Designing a minibinder against bacterial ribonuclease VapC

Target sequence: MKYLLDTCVISELVKRAPAPAVLRWVENQDEENLYLSVLTLGELQRGVSKLLDRSRAEQLQAWLKDDLTQRFQRRILPVDQKVAVAWGEISGDAARRGETLPVMDSLIAATARVHGLVVVTRNVRDIERCRVPVTNPWPDTRADL

Starting binder sequence: MISLVKWIFLFMFDILVDALKSSGISSEERKKIVREYWRYYDQYGGSSWEESFEEIRKKLASL

Predicted complex (target, then binder):
Amino acid sequence: MKYLLDTCVISELVKRAPAPAVLRWVENQDEENLYLSVLTLGELQRGVSKLLDRSRAEQLQAWLKDDLTQRFQRRILPVDQKVAVAWGEISGDAARRGETLPVMDSLIAATARVHGLVVVTRNVRDIERCRVPVTNPWPDTRADL
Amino acid sequence: MISLVKWIFLFMFDILVDALKSSGISSEERKKIVREYWRYYDQYGGSSWEESFEEIRKKLASL
């Protein structure tokens, strides 16, 4: 099965104490089946650009620009014509249902649809409204409460 | 090739070590923080983490 990792997955992995369920899920995958959107690179860049600690920001900037991009290479998917048209279809279908979808999530879902991927995210509801396959590797906190 | 998770851990570990060396806290407190960070990941590592144990030991000795 091939997966499109939402930004929150990469953000979790760079935390000091990432959720163990997310760590295990990622470790159990063949990495060649893991994809990123260019939109995820943009969101990670936004996070780096917001950091007040400029030394840490500089280290993360170099890692994002050079290391993460090189590691994923062709597994970083663009927002091209096919994705843009798929996004128009998804958002138009939602509008007929009386729903307004978040633009970033619907662009991620459109990318997954074009490339036959399952979206991996903590925020499954917005992706489910886009009607594309989605999975959540985080533990079910509602069940634990 | 090292796993994605191990690769990210080693990157974040280097950031932590660099921050601790410039923090002004004692060598003993720096080493305590690094050991706690390493223990968190040790329970999820397998044989692929053996080389990382030596790198961590070297960096701990440098603190």
């Amino acid at each position: 099965m091939k997966y499109l990792l939402d930004t929150c997955v990469i953000s979790e992995l760079v935390k000091r104490a990432p959720a163990p369920a997310v760590l295990r899920w990622v470790e159990n995958q063949d990495e060649e089946n893991l994809y990123l959107s260019v939109l995820t690179l943009g969101e990670l860049q936004r996070g780096v650009s917001k950091l007040l600690d400029r030394s840490r920001a500089e280290q993360l900037q170099a890692w994002l620009k050079d290391d993460l991009t090189q590691r994923f290479q062709r597994r970083i998917l663009p927002v091209d014509q096919k994705v843009a048209v798929a996004w128009g279809e998804i958002s138009g279908d939602a509008a007929r249902r009386g729903e307004t979808l978040p633009v970033m999530d619907s662009l991620i879902a459109a990318t997954a649809r074009v490339h036959g991927l399952v979206v991996v995210t903590r925020n499954v509801r917005d992706i489910e409204r886009c009607r594309v396959p989605v999975t959540n590797p985080w533990p079910d906190t509602r069940a634990d409460l | 090739m090292i796993s994605l998770v191990k690769w990210i851990f080693l990157f974040m570990f280097d950031i932590l070590v660099d921050a601790l060396k410039s923090s002004g806290i004692s060598s003993e407190e720096r080493k305590k923080i690094v050991r706690e960070y390493w223990r968190y990941y040790d329970q999820y590592g397998g044989s692929s983490w053996e080389e990382s144990f030596e790198e961590i030991r070297k960096k701990l000795a440098s603190l």

All structures and binding outcomes here are computed predictions, with no affinity measurements behind them.

What does S22R do in the binder's first helix, where Ser22 has no steady contact with the target? Predicted binding is essentially unchanged. Arg22 hydrogen-bonds to the target's Ser55, apparently to little benefit, and the starting binder remains the best design so far.

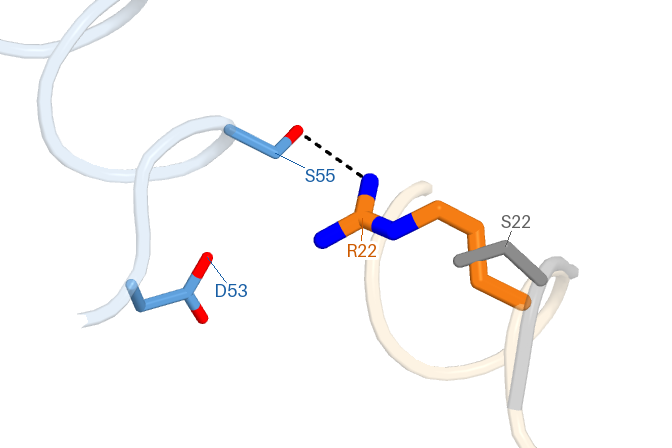
S22R near the target's Asp53 and Ser55, with the old side chain gray, the new one orange and target residues blue. Dashes in these pictures mark polar contacts in a single prediction; some don't hold up in repeat predictions, and the text doesn't count them.

In the same helix, Asp18 hydrogen-bonds to the target's Gln59. How does D18N fare? Predicted affinity is about the same. Asn18 keeps the bond, so the charge seems dispensable. The change is not kept.

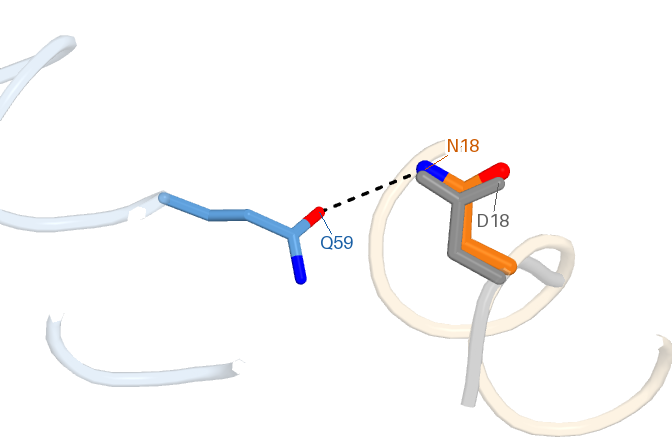
D18N beside the target's Gln59.

The binder's Leu4 rests against the target's Arg71 and Phe72, Phe11 against Leu60 and Trp63, and Tyr44 against Pro20. What follows from L4P+F11Q+Y44S? This set is expected to reduce affinity and is dropped. No reliable binding arrangement emerges. Lost nonpolar surface or a proline disturbing the helix could each be responsible.

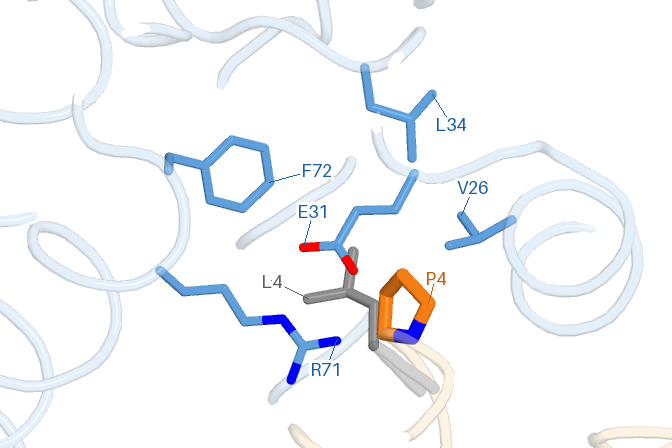
L4P near the target's Val26, Glu31, Arg71 and Phe72.

What about M1S+L4F, which replaces the same leucine and a Met1 that only grazes the target's Arg71? Predicted binding holds level, and neither change is kept. Ser1 makes no steady contact, while Phe4 reaches the target's Ile10, Leu13, Val26, Glu31, Leu68, Arg71 and Phe72. The site seems to accept a larger hydrophobic group without rewarding it.

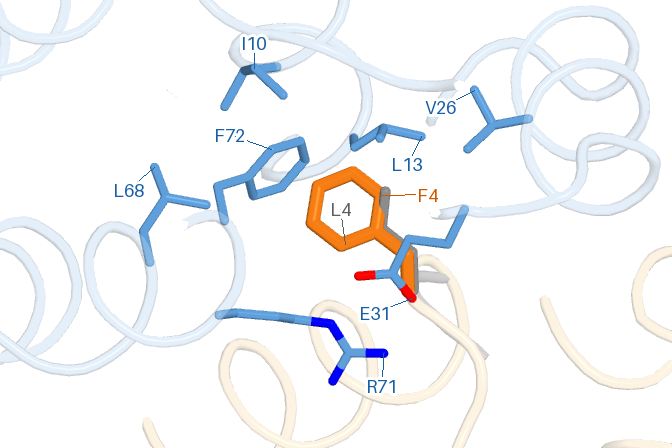
L4F among the target's Ile10, Leu13, Val26, Leu68 and Phe72.

The binder's Ala19 has no steady partner, Tyr41 in its second helix touches the target's Pro18 and Leu23, and Tyr44 in the following loop touches Pro20. What does A19E+Y41M+Y44V do? Predicted affinity is higher, making this the best design so far. Glu19 forms salt bridges with the target's Arg16 and Arg56, despite the like-charged Asp53 nearby. Met41 preserves the tyrosine's contacts, and Val44 touches both Pro20 and Leu23. Charge pairing and a closer nonpolar fit may both help, but their shares cannot be separated.

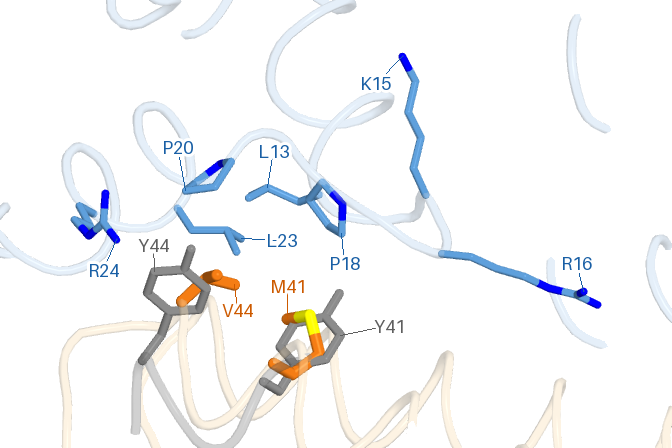
Y41M and Y44V near the target's Pro18, Pro20 and Leu23.

In this design, Leu4 leans on the target's Phe72, Glu19 pairs with the arginines, and the loop's Gly45 brushes the target's Glu27. How does L4R+E19Q+G45R compare? Predicted binding is sharply reduced, with no dependable placement on the target, and the set is discarded. Putting a charge against Phe72, giving up the salt bridges and losing a flexible glycine are all plausible costs.

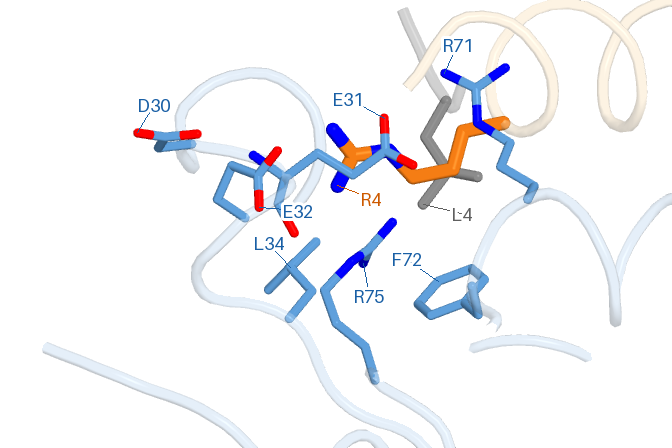
L4R, overlaid on the earlier design's pose, near the target's Glu31, Arg71 and Phe72.

What happens with L4N+M41W, which alters the binder's contact with the target's Phe72 and its methionine against Pro18 and Leu23? Predicted affinity is much lower, and the pair is dropped. The binder's position becomes uncertain. Asparagine may be too polar for its site, or tryptophan too bulky for its own.

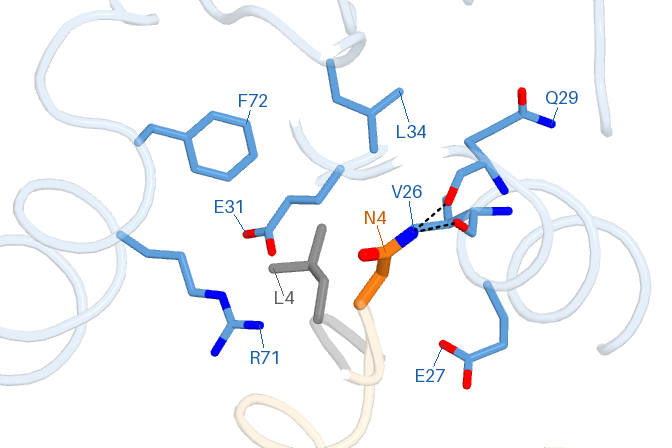
L4N near the target's Val26, Glu31 and Phe72.

The binder's Trp7 lies across the target's Trp63, Asp67, Leu68 and Arg71, while Met1 and Lys6 only skim Arg71 and Glu27, respectively. What comes of M1H+K6G+W7S? The combination is expected to reduce affinity greatly and is not kept. His1 and Gly6 have no steady partners, Ser7 hydrogen-bonds to Arg71, and Leu4 gains a backbone hydrogen bond to the target's Glu31. These bonds may not offset the lost ring, and glycine may also loosen the helix.

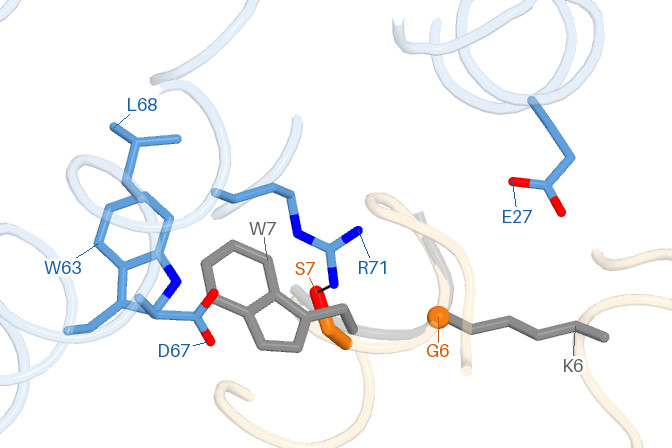
W7S and K6G with the target's Glu27, Trp63, Leu68 and Arg71.

How does L4H+M41F fare, again replacing the binder residues on the target's Phe72 and on Pro18 and Leu23? Predicted binding is far weaker, with no trustworthy arrangement, so both changes are dropped. Histidine's polarity is a reasonable suspect, since the starting binder accommodates a ring at position 41, but this trial cannot isolate it.

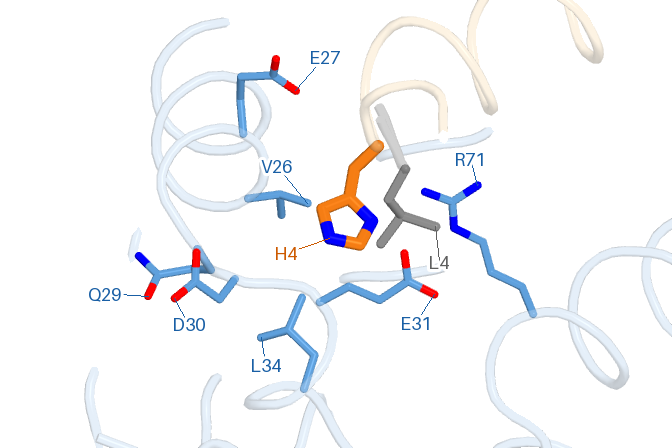
L4H near the target's Val26, Glu31 and Arg71.

The binder's Met1 grazes the target's Arg71, Glu19 pairs with Arg16 and Arg56, and Val44 covers Pro20 and Leu23. What does M1Y+E19Y+V44E bring? Predicted affinity is lower, and the set is not kept. Tyr1 finds no steady partner, Tyr19 hardly reaches Arg56, and Glu44 retains only Pro20. The missing salt bridges and a charge on a nonpolar patch could both contribute.

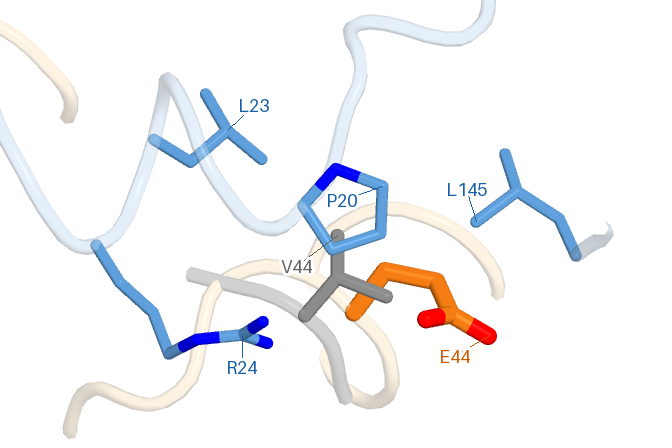
V44E near the target's Pro20, Leu23 and Arg24.

What about W7E+F11S, with Trp7 spanning the target's Trp63, Asp67, Leu68 and Arg71, and Phe11 touching Gln59, Leu60 and Trp63? Predicted binding is about unchanged, and the pair is not adopted. Glu7 lies against Arg71 and forms a salt bridge with it, Ser11 still touches Trp63, and the binder's Met12 now reaches Leu60 and Trp63. These contacts may compensate for the rings, so losing Trp7 need not by itself explain the earlier W7S result.

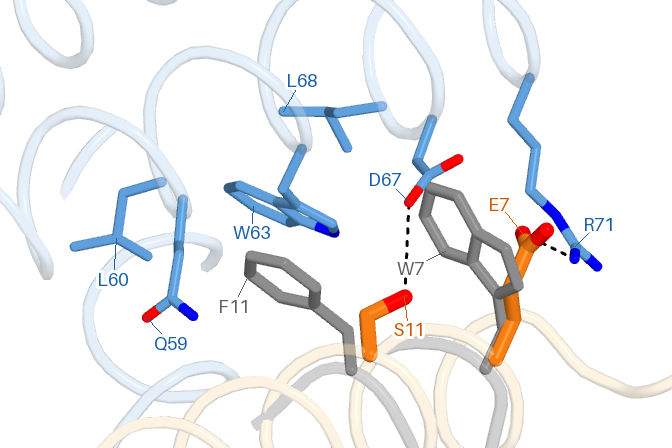
W7E and F11S with the target's Leu60, Trp63 and Arg71.

What is the effect of D18A, at the aspartate that hydrogen-bonds to the target's Gln59? Predicted affinity stays about level. Ala18 has only glancing contact with Gln59, suggesting that the bond contributes little. Asp18 stays.

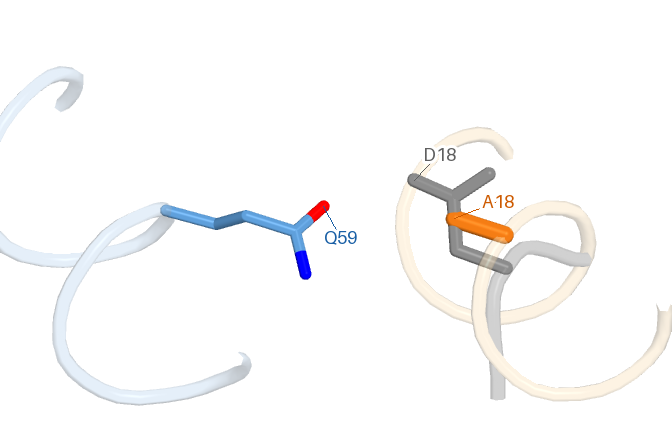
D18A beside the target's Gln59.

The binder's Leu4 touches the target's Phe72, Phe11 touches Gln59, Leu60 and Trp63, and the loop's Ser47 has no steady partner. How does L4D+F11M+S47T compare? Predicted binding is greatly reduced, no convincing complex forms in the prediction, and the set is dropped. Aspartate beside a hydrophobic patch and the target's Glu31 is a likely cost, though the other changes may matter.

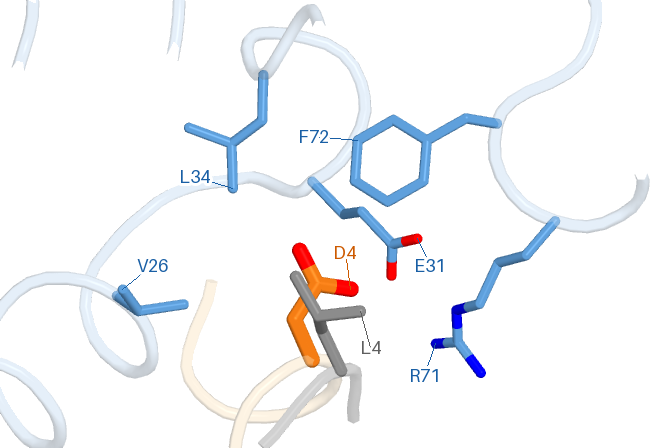
L4D, overlaid on the earlier design's pose, near the target's Glu31 and Phe72.

What does L4T do alone, in place of the leucine on the target's Phe72? It is expected to reduce affinity, so Leu4 stays. Thr4 touches the target's Val26 and hydrogen-bonds to Glu31 but leaves Phe72. This isolated change supports the inference that position 4 needs a sizable hydrophobic side chain.

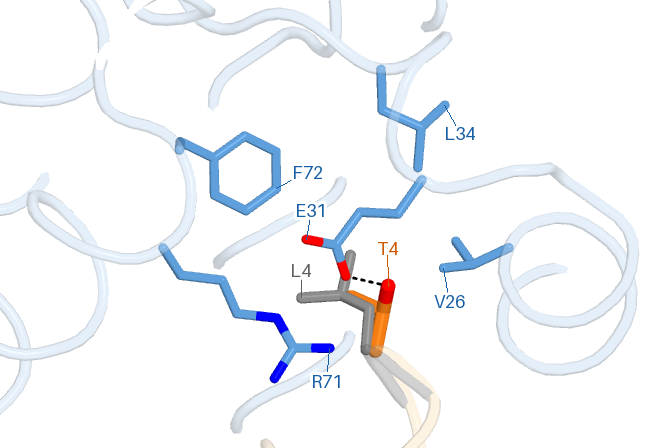
L4T with the target's Val26, Glu31 and Phe72.

What happens with S47I, at the loop serine that lacks a steady target contact? Predicted affinity is much higher, and this becomes the best design so far. Ile47 settles against the target's Leu23 and Glu27, probably extending the nonpolar cover from Met41 and Val44. The binder's Lys6 also gains a salt bridge with Glu27, and Tyr40 a hydrogen bond to the backbone of the target's Ala17, while Phe11 loses Gln59.

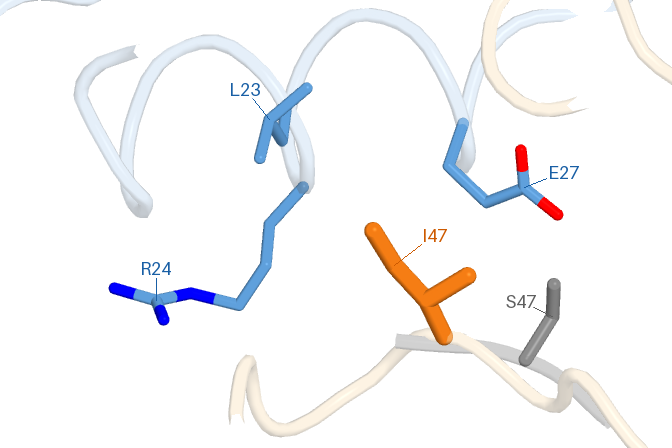
S47I with the target's Leu23, Arg24 and Glu27.

The binder's Leu16, in the first helix, rests on the target's Arg16. How does L16W fare? Predicted binding is strongly reduced, and leucine stays. Trp16 still touches Arg16, and the binder's Tyr37 gains a hydrogen bond to that residue's backbone. However, Tyr40 loses its bond to the target's Ala17 and its packing on Pro18, and Asp18 loses Gln59. The large ring probably displaces neighboring contacts.

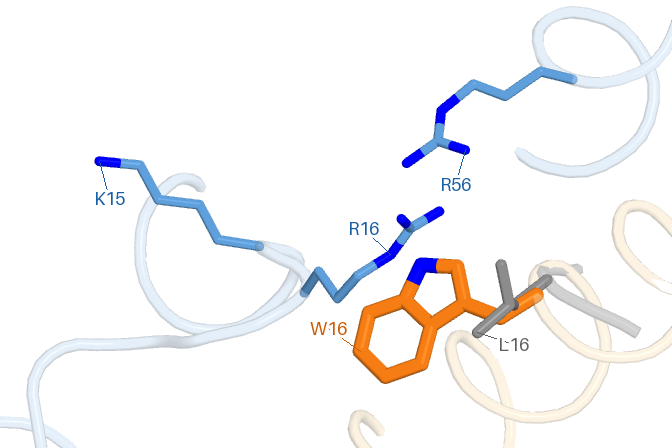
L16W near the target's Lys15, Arg16 and Arg56.

The binder's Ile15 contacts the target's Gln59 and Leu60, while Ser27 in its second helix has no steady partner. What does I15L+S27K do? The pair is expected to enhance affinity and is kept. Leu15 adds the target's Arg56 to those contacts, Lys27 has no steady partner either, and Asp18 loses its bond to Gln59. Leucine may fit better, but an indirect effect of lysine cannot be excluded.

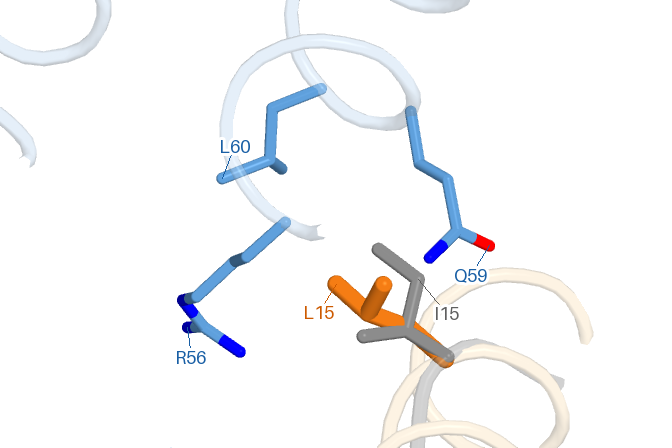
I15L with the target's Arg56, Gln59 and Leu60.

The best design overall carries I15L+A19E+S27K+Y41M+Y44V+S47I, with a confidently modelled interface and much higher predicted affinity than the start.

Final binder sequence: MISLVKWIFLFMFDLLVDELKSSGISKEERKKIVREYWRYMDQVGGISWEESFEEIRKKLASL

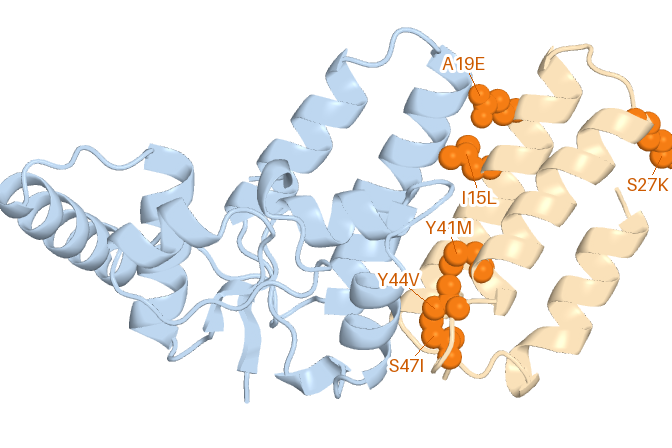
The final complex, with the target pale blue, the binder pale orange and side chains that differ from the start as orange spheres.

The predictions favor a largely hydrophobic first helix, with leucine or phenylalanine at binder position 4 against the target's Phe72 and leucine at 15 against Arg56, Gln59 and Leu60. The binder's Val5, Ile8 and Met12 add nonpolar contacts, though they are never varied. Trp7 and Phe11 cover the target's Trp63 region, but glutamate and serine together can stand in for them.

The predictions also favor nonpolar side chains at binder positions 41, 44 and 47 around the target's Leu23, with Ile47 the clearest single gain. The favored design pairs its Glu19 with the target's Arg56 and its Lys6 with Glu27, and holds Tyr40 against Ala17 and Pro18. Polar or charged residues at position 4 and tryptophan at 16 are best avoided, and hydrogen bonds from positions 18 and 22 offer little predicted benefit.